Designing a minibinder against an ArsR family transcriptional regulator

Our target is an ArsR family transcriptional regulator from Bacillota: MEERSPEAVRGAVVQTAKALSDPARVQMLELIAHGRACCNLPTEPDTPDGVCVCELQEQLGLGQSLVSYHVRVLKEAGLVREAHRGRWTYYLLDVSGLAALRAFTQELAPVESQGLIKQDPTF

The starting binder is: SFSNLSKEEQHEIFKEITMKLLPSLDEDEANDLATFFIDLQEAGIDIDDKEEVVDRLHDFAKVMLGSDTSIEQIEDVYDEFMEVVRENQ

Predicted complex (target, then binder):
């Protein structure tokens, strides 16, 4: 993760939280993260391990305009990226877009805090 | 009055309302906003929740259409859309 001002880090966390504030977008991101294996989607040579708009429409039961909107929101938040093959656009998880949220949650609740006992600082 | 309209007729009226109230949008953009509203209804969003739906319409206009349409203009669009919806329930 690149070093950023505290304000920039908070902004990235807020942007990510806004992108995930819709159940359909959470489900969409889960589908995209699983890629072609999610629903036994067809796999061809050179097909990216991602999901296209029509497949998202089918899996989510949503209209094209709504799916396109949700995908754009995820993309602008840096959570998905495009891969193009022929005339098809596939969406893939961009794990770098989760970095700020991952760091934020780890700062608030470090794994070692699950080990329970705090030590008094010296002096 | 707008009673007993087919889905296609409602879509056309939503597009016309959009063009009237958001004159910065062209016909294709107005069609896209109208389609988005229909998609929200079909997805089971509570379209009587004015604040929620207005926020979604406004964000769609910004994100998908690149429009700086004001929230107040979107509220007017919503109000006219809902007159059509309620007359066809």
């Amino acid at each position: 993760m690149e070093e950023r001002s505290p304000e920039a880090v908070r902004g990235a966390v807020v942007q990510t939280a806004k992108a995930l504030s819709d159940p359909a977008r959470v489900q969409m991101l889960e589908l995209i993260a699983h890629g072609r294996a999610c629903c036994n989607l067809p796999t061809e040579p050179d097909t990216p391990d991602g999901v296209c708009v029509c497949e998202l429409q089918e899996q989510l039961g949503l209209g094209q305009s709504l799916v396109s909107y949700h995908v754009r929101v995820l993309k602008e938040a840096g959570l998905v990226r495009e891969a193009h093959r022929g005339r098809w656009t596939y969406y893939l998880l961009d794990v770098s877009g989760l970095a700020a949220l991952r760091a934020f949650t780890q700062e608030l609740a470090p794994v070692e805090s699950q080990g329970l006992i705090k030590q008094d600082p010296t002096f | 009055s707008f009673s007993n309209l087919s889905k296609e007729e409602q879509h056309e009226i939503f597009k016309e309302i959009t063009m009237k109230l958001l004159p910065s949008l062209d016909e294709d953009e107005a069609n896209d906003l109208a389609t988005f509203f229909i998609d929200l209804q079909e997805a089971g969003i509570d379209i009587d929740d004015k604040e929620e739906v207005v926020d979604r319409l406004h964000d769609f206009a910004k994100v998908m259409l690149g429009s700086d349409t004001s929230i107040e203009q979107i509220e007017d669009v919503y109000d006219e859309f809902m007159e059509v919806v309620r007359e066809n329930q």

Every structure and binding outcome here is a computer prediction, not a measurement.

We begin with leucine in place of Phe36, phenylalanine in place of Asp59 and leucine in place of Val63. Phe36, on the binder's second helix, touches target Ser65, Leu66 and Tyr69. On its third helix, Asp59 hydrogen-bonds to target Tyr69, and Val63's backbone to target Arg72. The predicted interaction loses much of its strength against the starting design, our incumbent. No reliable complex emerges, perhaps because an aromatic ring and a hydrogen bond go together.

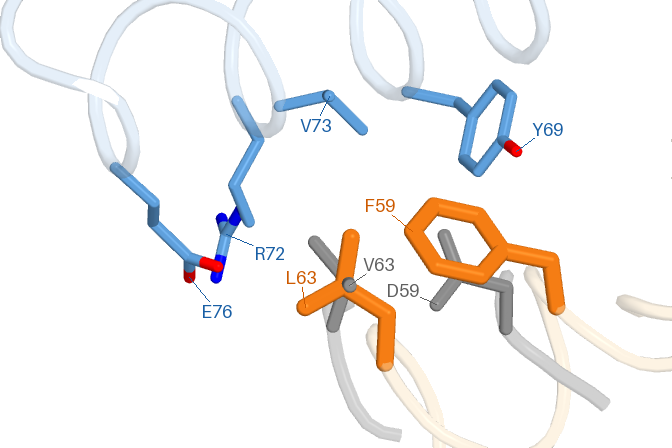
Leucine at 63 and phenylalanine at 59 near target Tyr69 and Arg72, with old side chains gray, new ones orange and target residues blue. Throughout, dashed lines are the polar contacts of just the one model drawn; the text follows the consensus of the predictions, so the two can differ.

Next comes serine in place of Asp59, partner to target Tyr69, with leucine in place of Val85, a fourth-helix residue without steady target contact. Bearing these mutations, the binder is predicted to bind less strongly. Ser59 keeps the hydrogen bond, but the binder's Thr35 and Phe36 lose contact with target Ser65, and its Asp39 stops resting against target Leu66. Either mutation might shift the second helix.

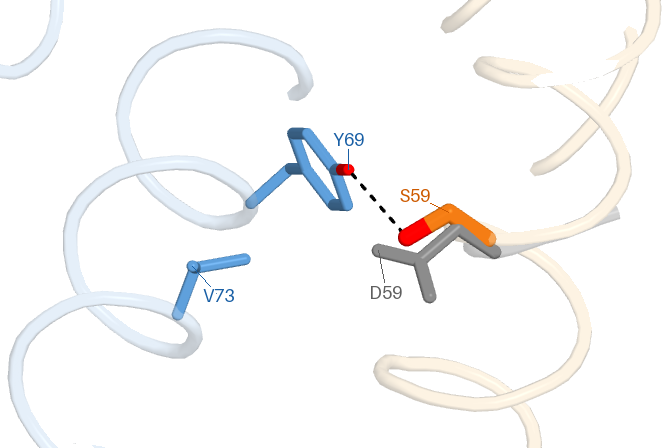
Serine at 59 beside target Tyr69 and Val73.

Now take proline in place of both Asp39 and Leu40, and tyrosine in place of Val63. Asp39 hydrogen-bonds to the target backbone at Ser65 and Leu66, while the others touch target Leu66 and Arg72 respectively. This renders the binder far less potent in the model, with no dependable placement. The prolines probably disrupt the second helix.

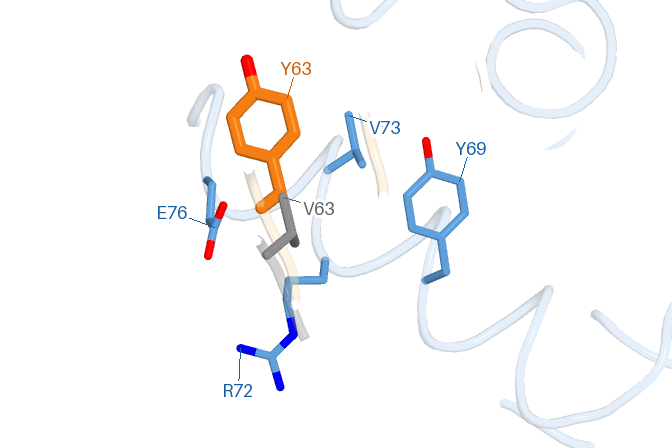
Tyrosine at 63 near target Arg72 and Glu76.

Consider asparagine in place of Thr35, which touches target Ser65, and glycine in place of Met64, which spans target Ser68, Tyr69 and Arg72. Introducing them sharply lowers predicted affinity and leaves the docking uncertain. Glycine has no side chain to fill methionine's space, a plausible cause.

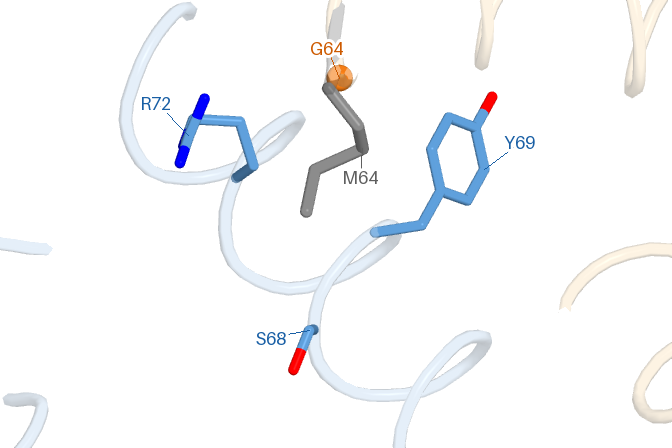
Glycine at 64, overlaid on the earlier pose, with target Ser68, Tyr69 and Arg72.

The next variant has serine in place of Asp59, tyrosine in place of Phe60 and isoleucine in place of Val63. The first two positions contact target Tyr69, the third target Arg72. Per the model, binding moves upward, and this becomes the incumbent. Those contacts persist, and Tyr60 adds a hydrogen bond to target Ser65, though binder Thr35 and Asp39 lose some packing. The added hydroxyl may help, but no mutation is isolated.

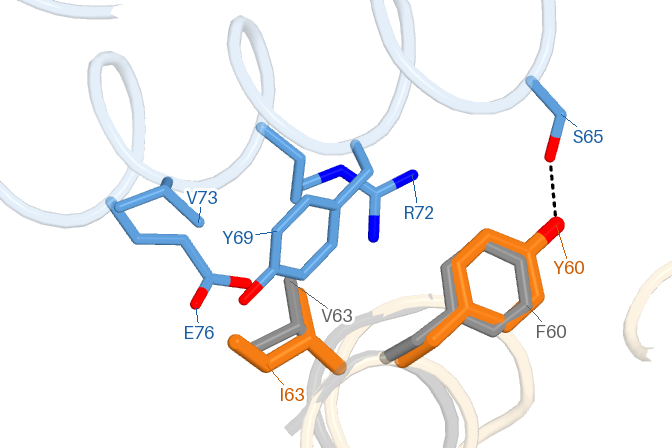
Isoleucine at 63 and tyrosine at 60 with target Ser65, Tyr69 and Arg72.

From there, we have isoleucine in place of Asp39, glycine in place of Ala43 and valine in place of Ile63. Asp39 holds the target backbone, Ala43 grazes target Leu62 and Leu66, and Ile63 meets target Arg72. Versus the incumbent, this is predicted to bind far worse, with no settled arrangement. Isoleucine's side chain cannot hydrogen-bond, which likely contributes.

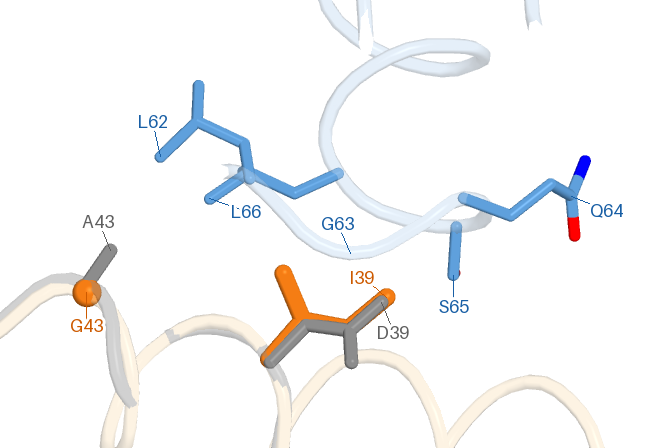
Isoleucine at 39 and glycine at 43, overlaid on the earlier pose, along target Leu62 through Leu66.

Now we put isoleucine in place of Phe36, valine in place of Ala43 and leucine in place of Met64. Phe36 and Met64 both touch target Tyr69, while Ala43 sits at the rim. The computed interaction loses a great deal of strength, and its geometry is unresolved. Branched side chains may fit poorly where a flat ring and a flexible methionine lay.

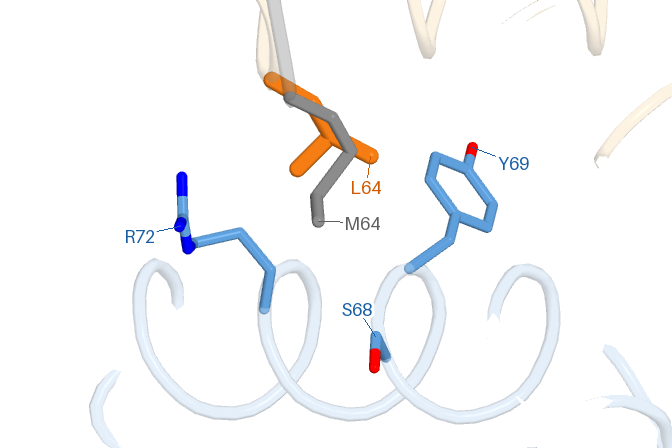
Leucine at 64, overlaid on the earlier pose, with target Ser68, Tyr69 and Arg72.

Another variant pairs isoleucine in place of Phe36 with aspartate in place of Ser59, both neighbours of target Tyr69. So altered, the binder is expected to bind far less strongly, and cannot be placed reliably. Since the starting design accommodates Asp59, suspicion falls on the missing ring.

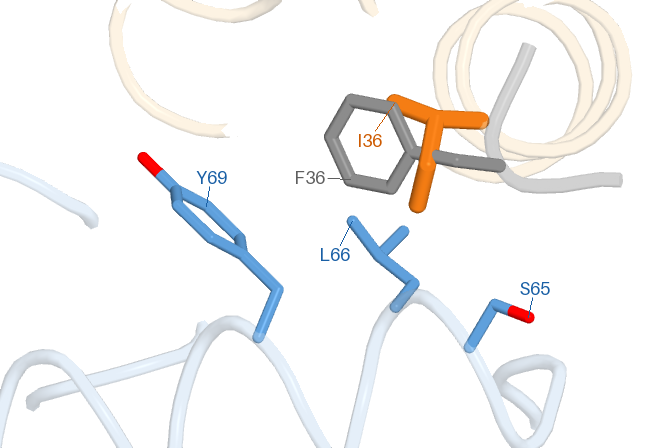
Isoleucine at 36 facing target Ser65, Leu66 and Tyr69.

Next are methionine in place of Leu40, phenylalanine in place of Tyr60 and glutamate in place of Ile63. On the target, the first touches Leu66, the second Ser65 and Tyr69, and the third Arg72. These render the modelled binder far less potent. Glutamate could in principle pair with arginine, but no trustworthy structure supports that, and the cause stays open.

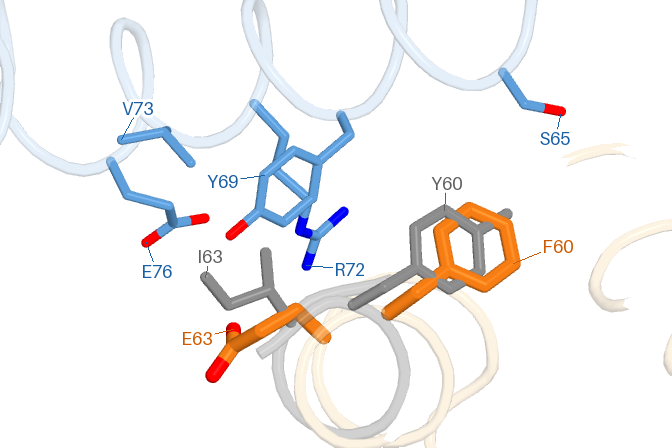
Glutamate at 63 and phenylalanine at 60 with target Ser65, Tyr69 and Arg72.

Take glutamate in place of Phe36, alanine in place of Leu40 and proline in place of Arg56. The first two contact target Leu66, and Arg56 forms a salt bridge with target Asp22. Introducing these greatly lowers predicted affinity, leaving no clear binding mode. Lost hydrophobic surface and a distorted third helix could both contribute.

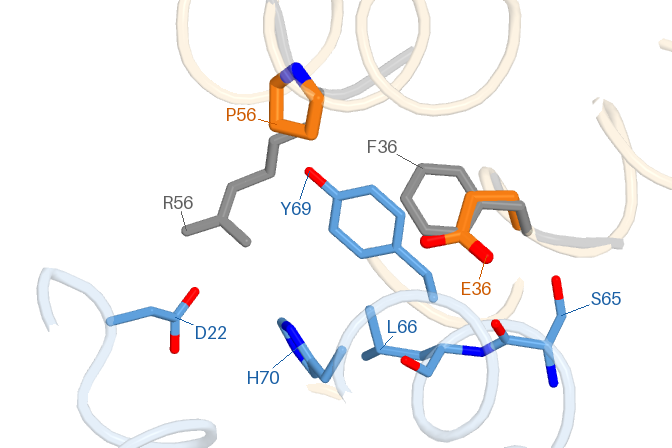
Glutamate at 36 and proline at 56, overlaid on the earlier pose, with target Asp22, Leu66 and Tyr69.

We turn to valine in place of Leu40, which leans on target Leu66, and serine in place of Ala43, which brushes target Leu62 and Leu66. Modelled binding moves upward, and both mutations join the incumbent. The new residues only skim the target, and binder Tyr60 loses its hydrogen bond to target Ser65. The contacts do not explain this gain.

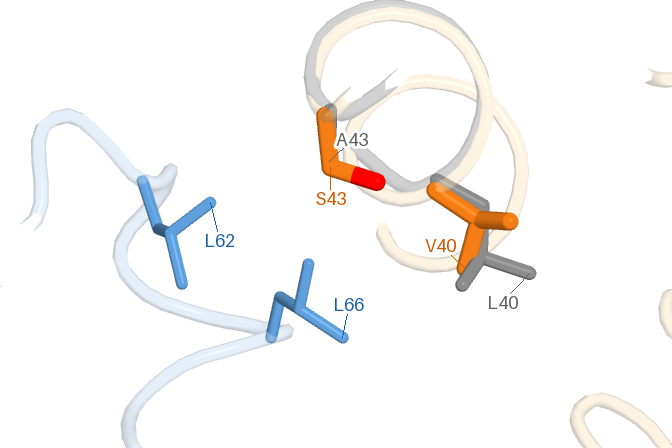
Serine at 43 and valine at 40 beside target Leu62 and Leu66.

Then come methionine in place of Phe36 and serine in place of Tyr60, replacing two rings that contact target Tyr69. Versus the incumbent, predicted binding is far worse, with no credible complex. Aromatic packing around that tyrosine probably matters.

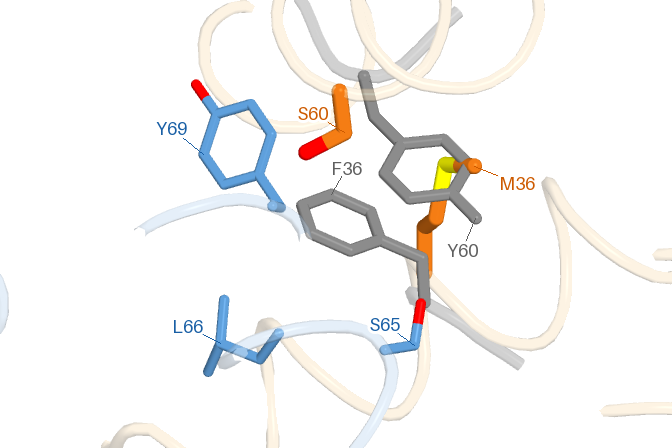
Methionine at 36 and serine at 60, overlaid on the earlier pose, with target Ser65, Leu66 and Tyr69.

Consider serine in place of Asp39, glutamate in place of Ser59 and histidine in place of Tyr60. Asp39 bonds to the target backbone, and the others meet target Tyr69. The predicted interaction weakens greatly, and its contacts become uncertain. Aspartate suits the exposed backbone amides where a target helix begins, and short, neutral serine may not substitute.

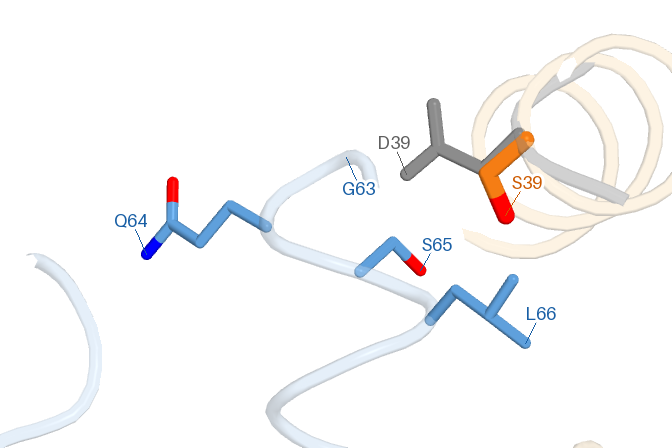
Serine at 39, overlaid on the earlier pose, near target Gly63 through Leu66.

On the second helix, we now put proline in place of Asp32, asparagine in place of Phe36 and lysine in place of Asp39. All three contact target Ser65, Asp32 only faintly. With these mutations, the binder binds far less strongly in the model and finds no definite position. Lysine's positive charge likely suits the start of a target helix poorly, though the proline or lost ring could suffice.

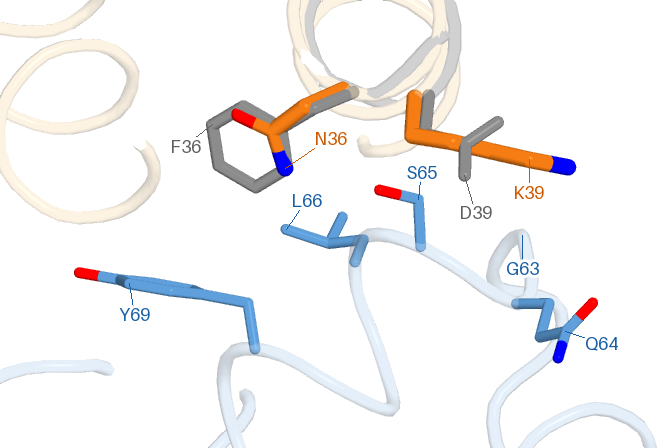
Lysine at 39 and asparagine at 36, overlaid on the earlier pose, with target Ser65, Leu66 and Tyr69.

Next is methionine in place of Gln41, which has no lasting target contact, with phenylalanine in place of Arg56, the salt-bridge partner of target Asp22. The pair renders the binder more potent in prediction and becomes the incumbent. Phe56 trades the bridge for contact with target Tyr69 and His70, while Met41 stays unengaged. Aromatic packing is the likelier explanation, although the mutations are not tested separately.

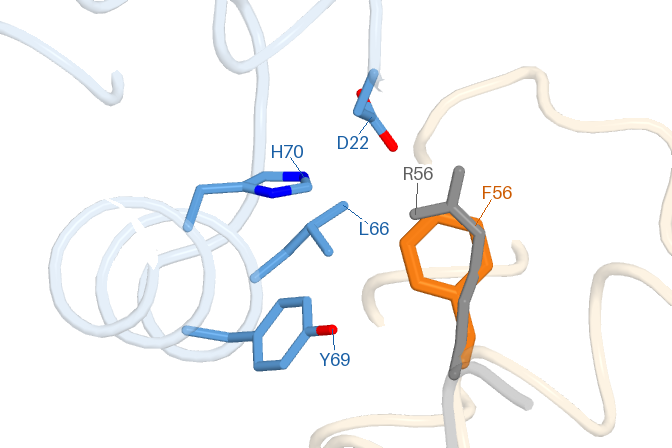
Phenylalanine at 56 with target Asp22, Tyr69 and His70.

Now take phenylalanine in place of Tyr60, against target Tyr69, and leucine in place of Phe81, on the fourth helix without steady target contact. Introducing them steeply lowers computed affinity, and no convincing complex forms. Both variants removing Tyr60's hydroxyl fare badly, but here Leu81 might also disturb the binder's fold.

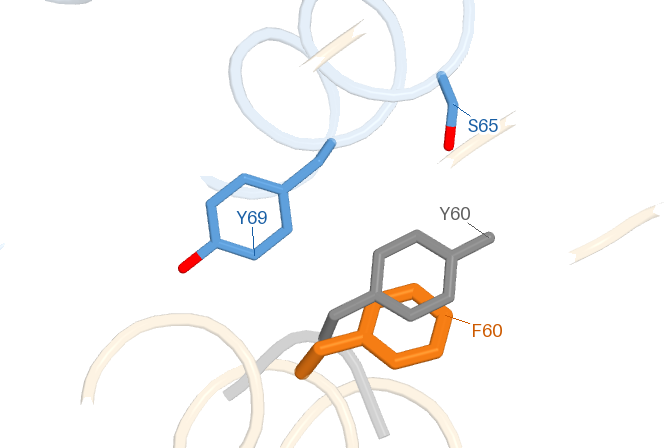
Phenylalanine at 60, overlaid on the earlier pose, with target Ser65 and Tyr69.

We come to serine in place of Phe36 and arginine in place of Phe56, both rings that touch target Tyr69. Per the model, binding moves far downward, with the docking unresolved. Earlier incumbents tolerate Arg56, so losing Phe36 is probably the larger harm.

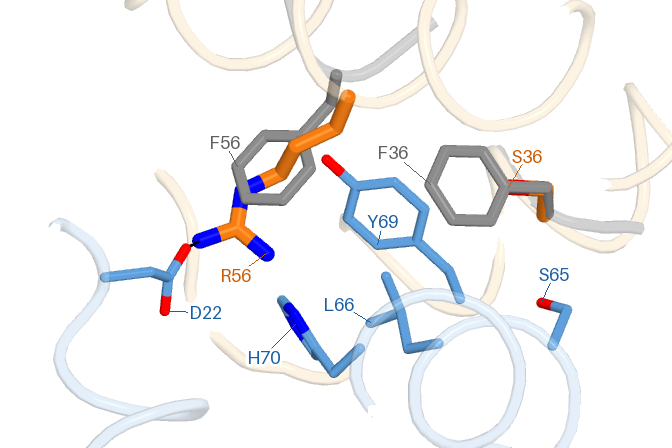
Arginine at 56 and serine at 36 with target Asp22, Leu66, Tyr69 and His70.

The best design therefore carries Val40, Met41, Ser43, Phe56, Ser59, Tyr60 and Ile63. Its interface is confidently modelled, and it is predicted to bind far better than the start.

Its sequence is: SFSNLSKEEQHEIFKEITMKLLPSLDEDEANDLATFFIDVMESGIDIDDKEEVVDFLHSYAKIMLGSDTSIEQIEDVYDEFMEVVRENQ

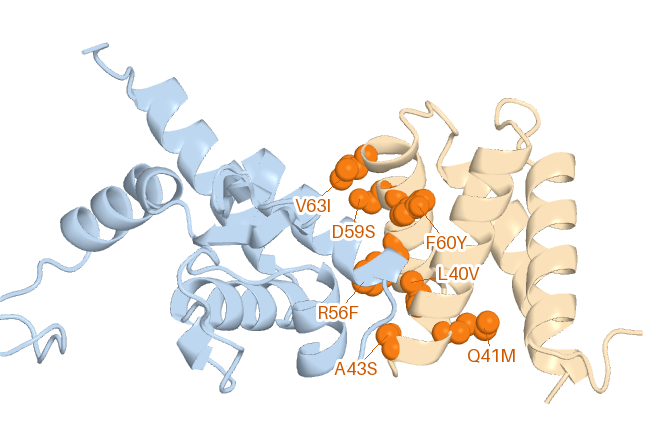
The whole final complex, with the target pale blue, the binder pale orange and the changed side chains as orange spheres.

So what does this target want? The predictions favor surrounding its Tyr69 with aromatic rings at binder positions 36, 56 and 60, with tyrosine at 60, plus a small hydrogen-bonding residue at 59. They favor aspartate at 39 to meet the target backbone at Ser65, and hydrophobic isoleucine and methionine at 63 and 64 against target Arg72. Modest side chains serve at 40 and 43. They disfavor replacing binder Phe36, Asp39 or Met64, and putting proline or glycine into the contacting helices. Because every variant combines mutations, each of these preferences remains an inference.